The target was the ribonuclease VapC, from Archaea.

Target sequence: MKCLDTTFLIDIVENPDEVRAVSEELERHGEVLATTAFNVYEALLGVHSIRDRSQRTKLLDLYSRVLARLVLLPVSVEDATKAAELGGELRRRGHDVGADSLTAAVAIRTGADGVVTRNVAHFERLRELAGLEVVPY

Starting binder sequence: MSLKQFAEALGFKVLSDDGDDKELEFIDSKGNSIKVTKKDGKVTLEVEDKSEKSQFDNAVKAIKKFIAKNQ

Structure prediction before any mutation:
């Protein structure tokens, strides 16, 4: 199972050419694709901020169709605690990965084989710290 | 990671567990359920769905792959 971060979710819907090669490779291996409830929130927050109703409605429909094909992972208090531990350790080391520590915590708890992301720099720090594999695109 | 832990990580709750993993039953928040039975080295799944099946079907696929990987 591979966990998709917010950057990959946005690009599937809004920049499909950017993810075509990695998406075909994941499909060819028969990968189960998942994302977290937090990453869903981040992706849809941007869409719901669009003032043009027609554009907003179109994008919500596209996201709904993409999300229907994914395993949607819950985010627990335990995930938040682990994310704070990972993020706090990285901050002590001079690195700030922001909310990507929350995606990492859920991916670790669920036994995901890696995170598919454009934000390689953040998830490389999380790989070094916690062994979470990174699938760049 | 056990099948029970994996299903709980996907958001299922345990309905029944016979203690030796021969029979496990899980339910999601929508009332959809999965029963996994191990008998004579054979694993079978029984699925009962109520509504909003796309998310449940995706999770069933993940559980099937987990079982196959760990046999």
């Amino acid at each position: 199972m591979k966990c998709l971060d917010t950057t990959f979710l946005i690009d599937i819907v809004e920049n499909p050419d950017e993810v075509r090669a990695v998406s075909e490779e994941l499909e060819r291996h028969g990968e189960v694709l998942a994302t977290t409830a937090f990453n869903v929130y981040e992706a849809l927050l941007g869409v719901h901020s669009i003032r043009d109703r027609s554009q907003r409605t179109k994008l919500l429909d596209l996201y709904s169709r993409v999300l229907a094909r994914l395993v949607l992972l819950p985010v627990s208090v335990e995930d938040a605690t682990k994310a704070a531990e990972l993020g706090g350790e990285l901050r002590r080391r001079g690195h700030d990965v922001g909310a990507d520590s929350l995606t990492a915590a859920v991916a670790i708890r669920t036994g995901a084989d890696g995170v598919v992301t454009r934000n390689v720099a953040h998830f490389e720090r999380l790989r070094e710290l916690a062994g979470l594999e990174v699938v760049p695109y | 990671m056990s099948l029970k832990q994996f299903a709980e990580a996907l958001g299922f709750k345990v309905l029944s567990d016979d203690g030796d993993d021969k029979e496990l039953e899980f339910i999601d928040s929508k009332g959809n359920s999965i029963k996994v039975t191990k008998k004579d080295g054979k694993v079978t799944l029984e699925v009962e769905d109520k509504s909003e099946k796309s998310q449940f079907d995706n999770a069933v696929k993940a559980i099937k792959k987990f079982i196959a990987k760990n046999q």

All structures and binding effects described here were predicted by computation rather than measured.

## Mutant 1: Met1Ile

Predicted affinity was compromised by Met1Ile. The substitution replaced the flexible methionine at the binder's N-terminus with a β-branched side chain. Neither this mutant nor the starting design could be placed reliably on the target, so no contact accounted for the difference. The starting design remained the incumbent.

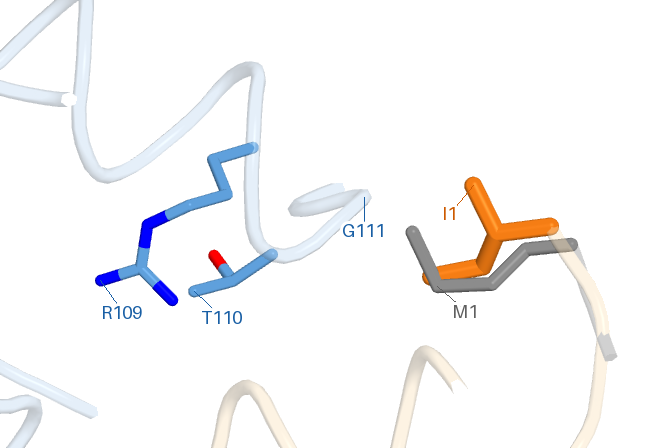
Met1Ile is shown with target Arg109, Thr110 and Gly111, with the old side chain in gray, the new one in orange and target residues in blue. Each close-up shows one of several predicted models, with close polar atoms joined by dashes; the text goes by what most predictions agree on, which may be fewer bonds.

## Mutant 2: Gln55Asn

For the Gln55Asn variant, predicted affinity rose relative to the incumbent. With glutamine at this position in the binder's second helix, the complex had no well-defined arrangement. Asn55 hydrogen-bonded to the backbone of target Leu67, Ala68 and Leu70, formed a backbone-to-backbone hydrogen bond with Ala68, and packed against Ala68 and Leu72.

Asparagine retains the amide of glutamine but is one methylene shorter. The shorter reach probably suited the exposed main chain where a target helix gives way to a loop and then a strand. This mutant became the incumbent.

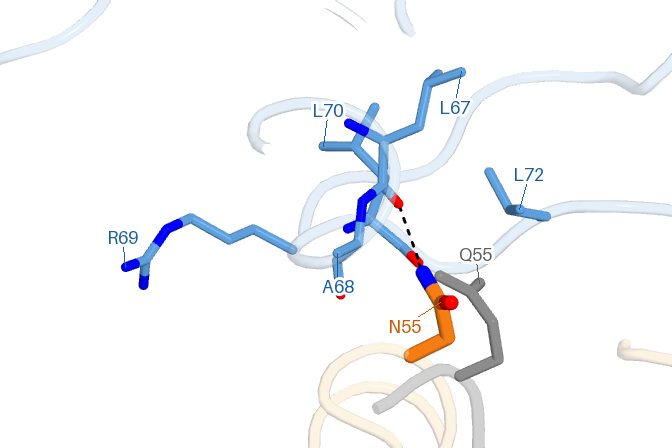
Gln55Asn is shown with target Leu67, Ala68, Arg69, Leu70 and Leu72.

## Mutant 3: Ala9Asn and Asn55Trp

Together, Ala9Asn and Asn55Trp pushed predicted binding sharply downward. In the incumbent, Ala9 of the binder's first helix packed against target Thr110 and hydrogen-bonded through its backbone to Arg109, while Asn55 engaged the target backbone from Leu67 to Leu70. The mutant had no dependable binding mode. Both side chains had grown, and tryptophan could not reproduce the amide's hydrogen bonding, so either change could have been responsible. Neither was retained.

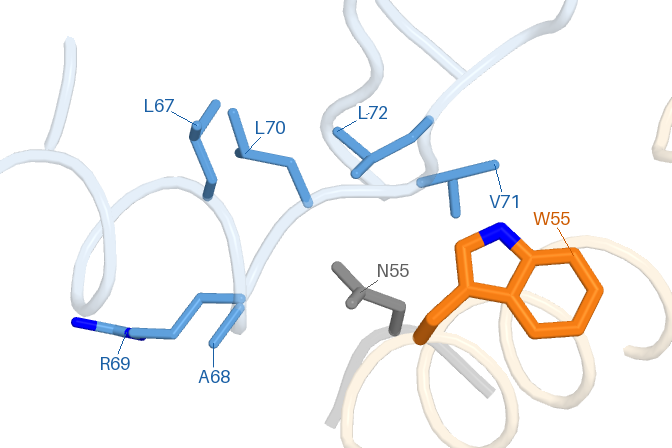
Asn55Trp is shown with target residues Leu67 through Leu72.

## Mutant 4: Leu10Val, Ser54Ile and Asn55Arg

Leu10Val, Ser54Ile and Asn55Arg were predicted to leave the binder holding the target far less tightly. Binder Leu10 had rested against target Met1, Ser54 against Ala68, and Asn55 along the neighboring backbone; afterward, no reliable complex was obtained. The substitutions shortened one hydrophobic side chain and replaced two compact polar ones with bulkier groups. Crowding near target Ala68 was a plausible cause, although the individual effects could not be separated. The incumbent was kept.

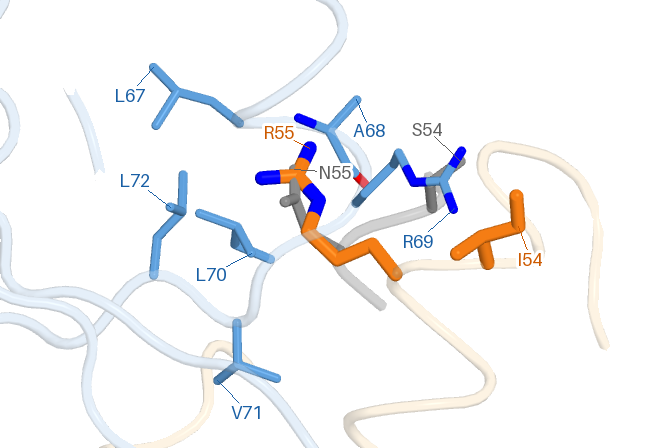
Asn55Arg and Ser54Ile are shown with target residues Leu67 through Leu72.

## Mutant 5: Phe6Trp and Ala9Tyr

Computed affinity was severely compromised by Phe6Trp with Ala9Tyr. Binder Phe6 had only grazed target Thr110, whereas Ala9 had packed against it and made a backbone hydrogen bond to Arg109. With both enlarged, the binder's position became uncertain. The added aromatic bulk may have prevented the first helix from approaching Thr110. Both substitutions were discarded.

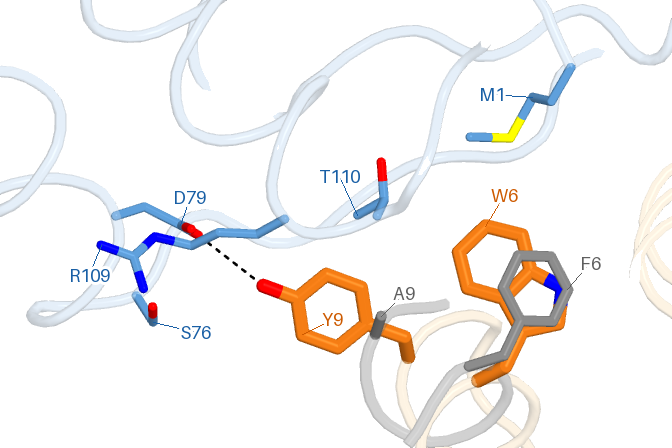
Ala9Tyr and Phe6Trp are shown with target Met1, Ser76, Asp79, Arg109 and Thr110.

## Mutant 6: Lys53Asp

For the Lys53Asp variant, modelled affinity rose above that of the incumbent. Position 53, in the loop preceding the binder's second helix, made no persistent target contact with either side chain. The changes lay further along the helix: Asn58 gained hydrogen bonds to the backbone of target Ala68 and Leu70 and packed against Arg69, while Asn55 gave up its hydrogen bonds and packing with Ala68.

Aspartate is often favorable at the N-terminal end of a helix, and the charge reversal may have indirectly adjusted how this helix sat on the target. Lys53Asp was carried forward.

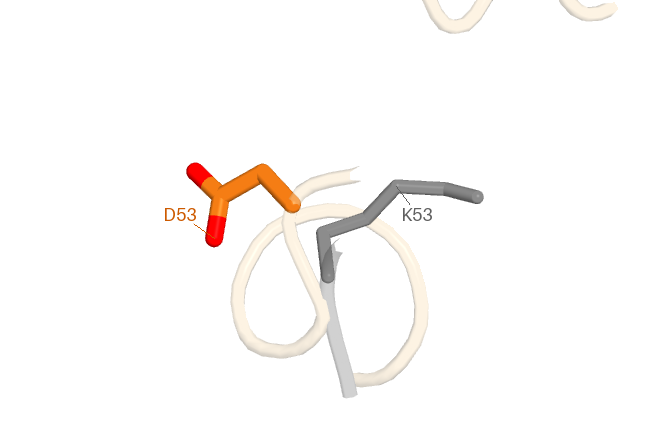
Lys53Asp is shown, with no target residue close enough to be drawn.

## Mutant 7: Ile27Glu, Ile34Val and Asp49Ser

In combination, Ile27Glu, Ile34Val and Asp49Ser moved predicted binding upward. These positions lay in the binder's second strand, third strand and a loop, respectively, and none engaged the target consistently before or after. Elsewhere, binder Lys61 came to pack against target Val32, and Asn58 lost its packing against Arg69. This exchange did not clearly explain the gain, which could not be assigned to any single substitution. All three entered the incumbent.

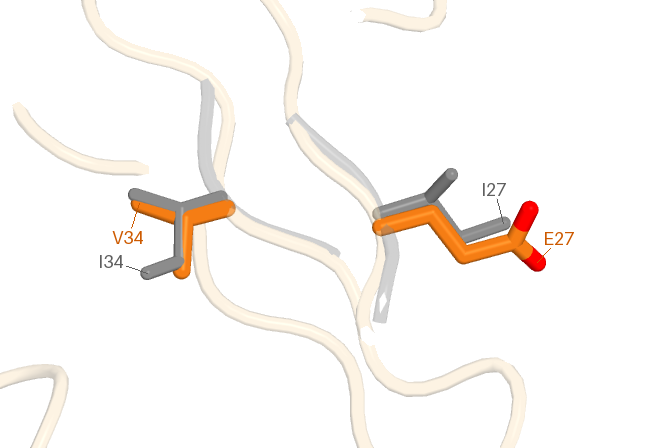
Ile27Glu and Ile34Val are shown, with no target residue within drawing distance.

## Mutant 8: Ala9Ile

Ala9Ile was predicted to leave the binder much less tightly bound. Alanine had packed against target Thr110 and hydrogen-bonded through its backbone to Arg109; with isoleucine, no credible docked arrangement remained.

This substitution isolated position 9, which had previously been changed only alongside others. Polar asparagine, aromatic tyrosine and aliphatic isoleucine had each appeared in a much poorer mutant, and all are larger than alanine. The simplest inference was that the first helix lay too close to the target here for much more than a methyl group. Ala9 was kept.

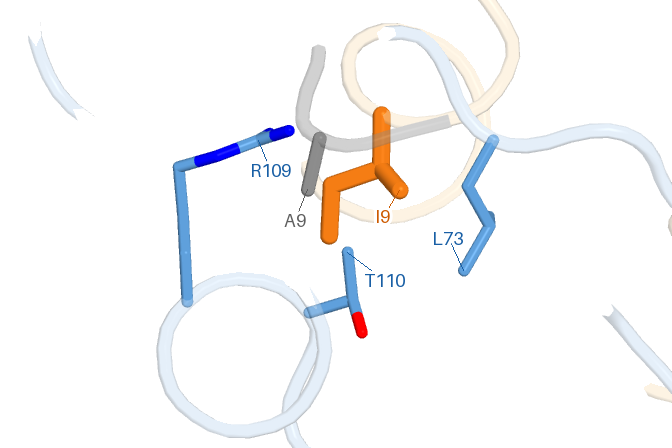
Ala9Ile is shown with target Leu73, Arg109 and Thr110.

## Mutant 9: Glu52Pro and Ala59Gln

Predicted affinity was improved by Glu52Pro with Ala59Gln. Binder position 52, in the loop before the second helix, had no lasting target contact in either form, and Gln59 only brushed target Val71, as Ala59 had. Other binder residues rearranged. Asn55 exchanged its hydrogen bond to the backbone of target Leu67 for one to that of Leu72, and Asn58 regained its packing against Arg69. Ser54 lost a hydrogen bond to the Ala68 backbone, and Leu10 no longer packed against target Met1.

Proline may have stiffened the loop and helped seat the helix along the target's strand, but its effect was not separated from that of Gln59. Both were carried forward.

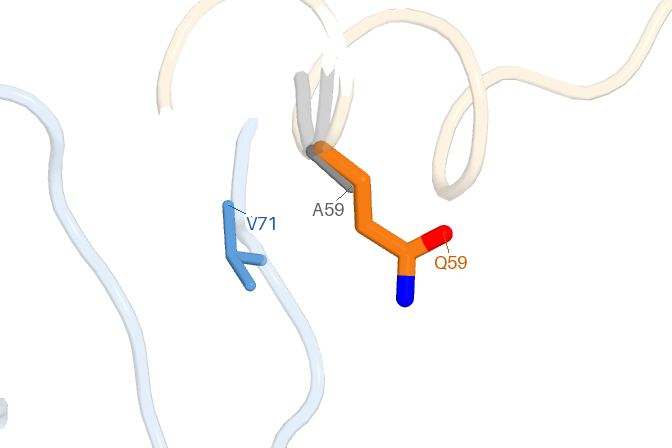
Ala59Gln is shown with target Val71.

## Mutant 10: Glu23His

For the Glu23His variant, predicted affinity stayed about level with the incumbent's. The substitution removed a negative charge from the binder's second strand, where neither side chain made steady contact with the target. It was not adopted.

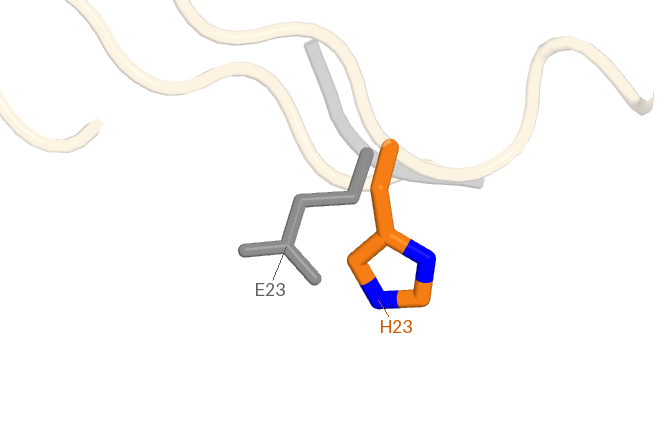
Glu23His is shown, with no target residue near enough to appear.

## Mutant 11: Glu23His, Thr44Ile and Ala68Glu

Glu23His, Thr44Ile and Ala68Glu together left computed binding essentially where it was. Besides the histidine, they placed a hydrophobic side chain on the binder's fourth strand and an acidic one near the end of its second helix. None of these positions engaged the target before or after, and the incumbent stood.

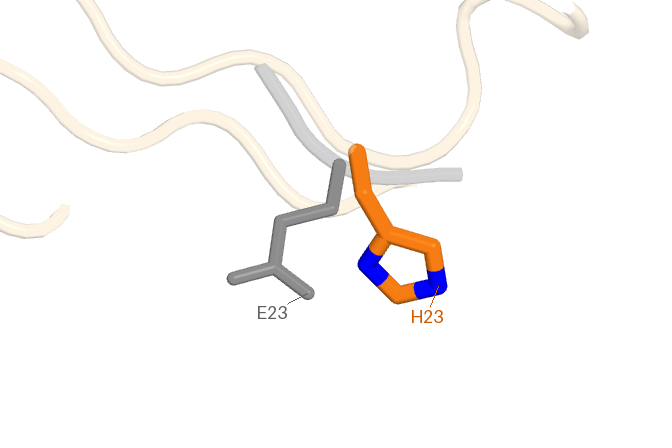
Glu23His is shown in this triple mutant, with no target residue in range.

## Mutant 12: Asp20Lys

With Asp20Lys, the binder was expected to bind about as tightly as before. This charge reversal fell in a binder loop where neither aspartate nor lysine found a stable partner on the target. It was not retained.

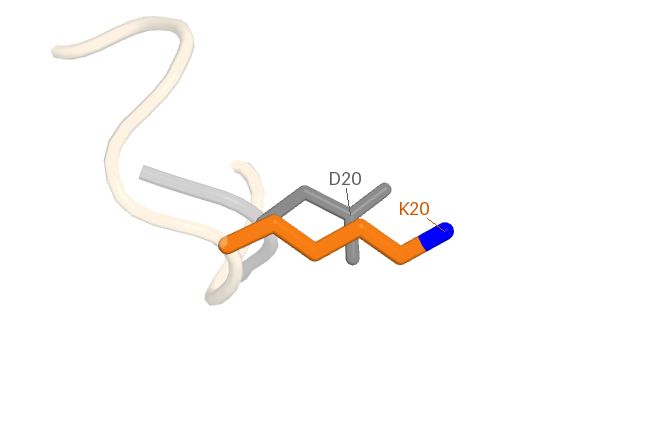
Asp20Lys is shown, with no target residue close enough to include.

## Mutant 13: Leu10Met, Ser54Ile and Asn58Trp

Predicted affinity was heavily compromised by Leu10Met, Ser54Ile and Asn58Trp. In the incumbent, binder Leu10 lay only loosely against target Val71, Leu73 and Pro74, and Ser54 packed against Ala68. Asn58 hydrogen-bonded to the backbone of Ala68 and Leu70 and packed against Arg69, Leu70 and Val71. The mutant could not be docked with confidence.

Replacing a closely fitted amide with an indole was a plausible cause. However, Ser54Ile had also been present in the much poorer mutant 4, and no substitution here was tested alone. All three were discarded.

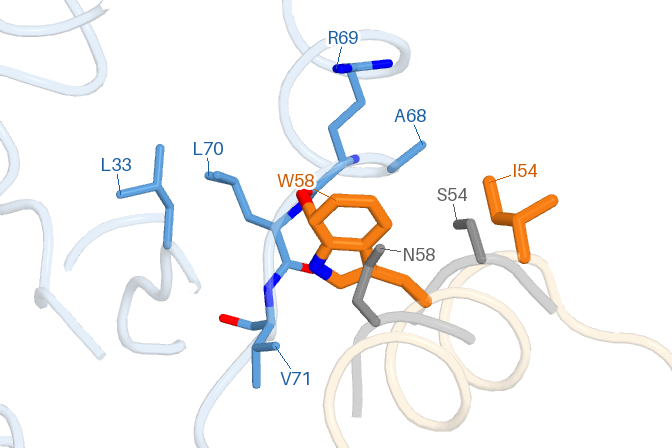
Asn58Trp and Ser54Ile are shown with target Leu33, Ala68, Arg69, Leu70 and Val71.

## Mutant 14: Glu48Asp

For the Glu48Asp variant, modelled affinity remained close to the incumbent's. The substitution shortened an acidic side chain on the binder's fourth strand while preserving its charge. Neither form contacted the target persistently, and Glu48 was kept.

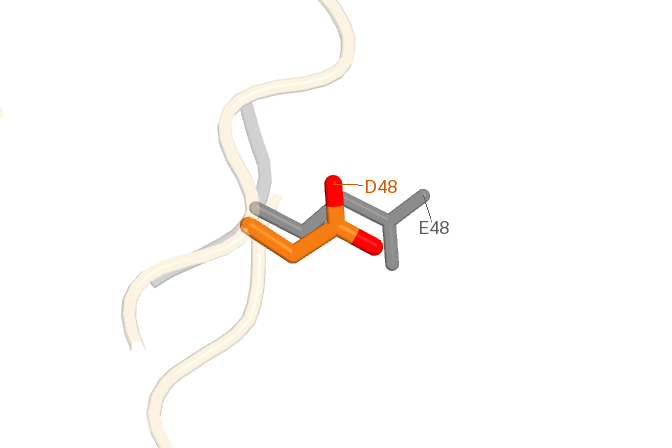
Glu48Asp is shown, with no target residue near enough to draw.

## Mutant 15: Glu8Lys, Ser33Thr and Val60Ile

Glu8Lys, Ser33Thr and Val60Ile moved predicted binding in neither direction appreciably. They reversed a charge in the binder's first helix and slightly enlarged side chains in its third strand and second helix. Although positions 8 and 60 lay close in sequence to interface residues, none of the three had sustained target contact in either design. The incumbent was unchanged.

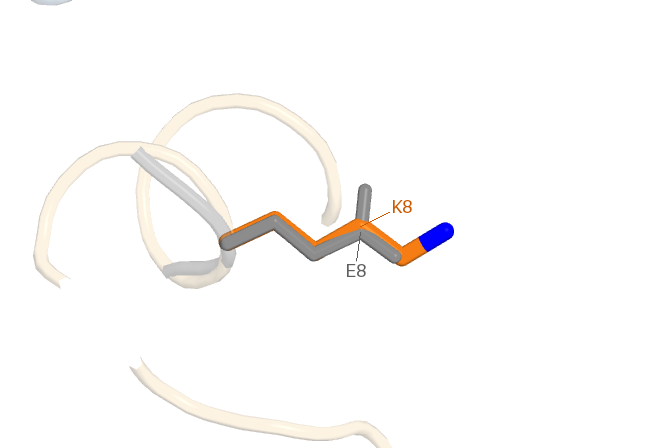
Glu8Lys is shown, with no target residue within drawing distance.

## Mutant 16: Glu23His, Ser33Thr and Glu48Asp

The binder carrying Glu23His, Ser33Thr and Glu48Asp was predicted to bind roughly as tightly as the incumbent. Each of these strand substitutions had already appeared in a neutral mutant. Combined, they still formed no steady target contact, and none was adopted.

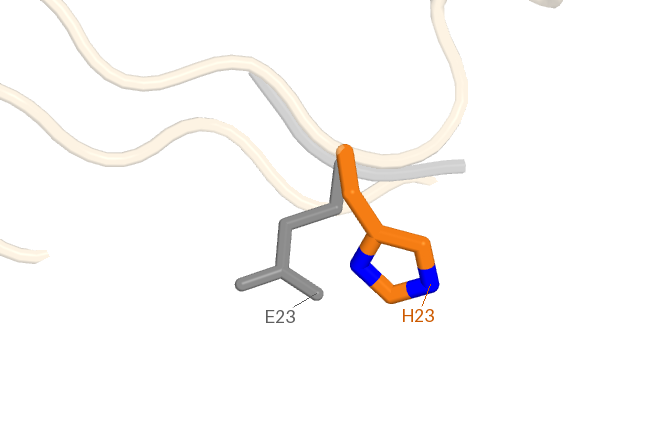
Glu23His is shown in this combination, with no target residue close enough to appear.

## Mutant 17: Asp20Lys and Thr44Ile

Computed affinity was essentially unaltered by Asp20Lys with Thr44Ile. Both binder positions, in a loop and the fourth strand, again remained outside the interface, consistent with the lack of effect. The incumbent was retained.

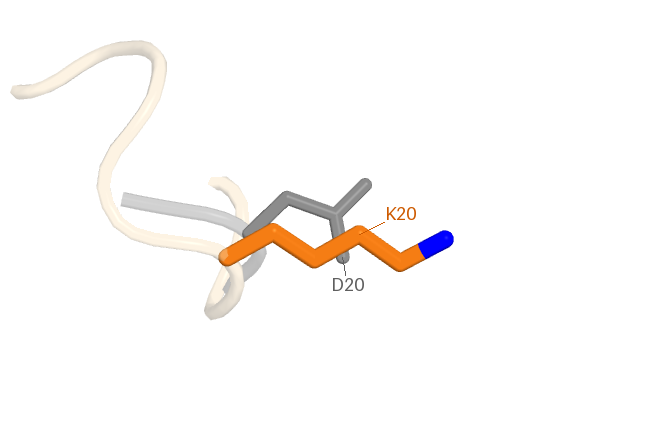
Asp20Lys is shown in this double mutant, with no target residue in range.

## Mutant 18: Asn55Thr

For the Asn55Thr variant, predicted affinity fell far below the incumbent's. Binder Asn55 had packed against target Leu72 and hydrogen-bonded to its backbone, whereas Thr55 made only glancing contact with it. Binder Ser54 regained a hydrogen bond to the backbone of target Ala68, which evidently did not compensate.

Threonine is also small and polar, but its hydroxyl probably could not reach the backbone as the amide had. Together with the earlier result for glutamine, this suggested that both length and hydrogen-bonding geometry mattered at position 55. Asn55 was kept.

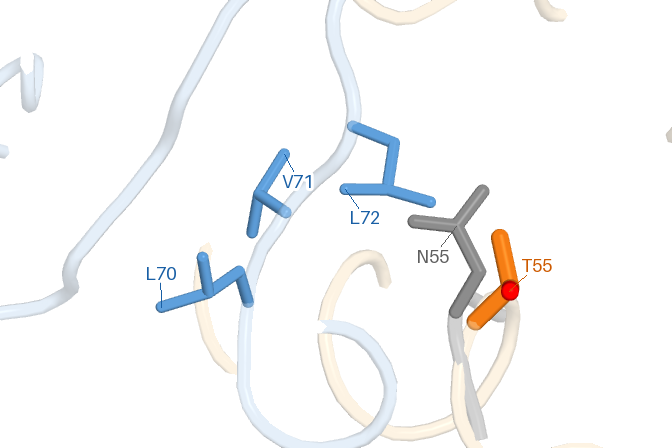
Asn55Thr is shown with target Leu70, Val71 and Leu72.

## Final design and interface preferences

The best design overall was mutant 9, which carried Ile27Glu, Ile34Val, Asp49Ser, Glu52Pro, Lys53Asp, Gln55Asn and Ala59Gln. Its predicted binding was far stronger than that of the starting design, and its interface was modelled with confidence.

Final binder sequence: MSLKQFAEALGFKVLSDDGDDKELEFEDSKGNSVKVTKKDGKVTLEVESKSPDSNFDNQVKAIKKFIAKNQ

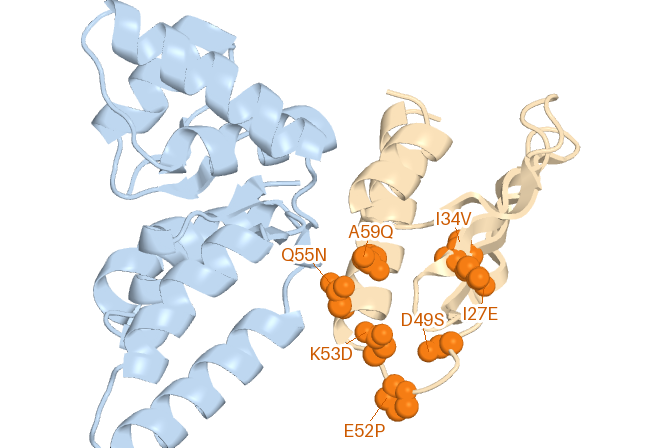
The whole final complex is shown with the target in pale blue, the binder in pale orange and side chains that differ from the start as orange spheres.

The predictions favored compact amides on the binder's second helix, directed at the target's backbone: Asn55 at Leu72, and Asn58 at Ala68 and Leu70, with further packing from Arg69 to Leu72. The evidence was strongest for Asn55, which outperformed both glutamine and threonine in single substitutions. Binder Ser54 packed alongside, against target Ala68. Further along the helix, binder Lys65 hydrogen-bonded to the backbone of target Gly30 and packed against Val32, and Lys69 formed a salt bridge with target Asp113; neither lysine was varied.

At the other patch, the predictions favored a small residue at binder position 9, where alanine met target Arg109 and Thr110. Binder Met1 packed against target Thr110 and Gly111, although isoleucine had been tried there only before a defined complex emerged. Outside the interface, Asp53 and the combinations containing Pro52 and Glu27 were favored, presumably indirectly, while the other remote changes made little difference.

The predictions argued against enlarging Ala9 or replacing Asn55. Bulky side chains at binder positions 6, 54 and 58 also appeared unfavorable, though these were examined only in combination with other substitutions.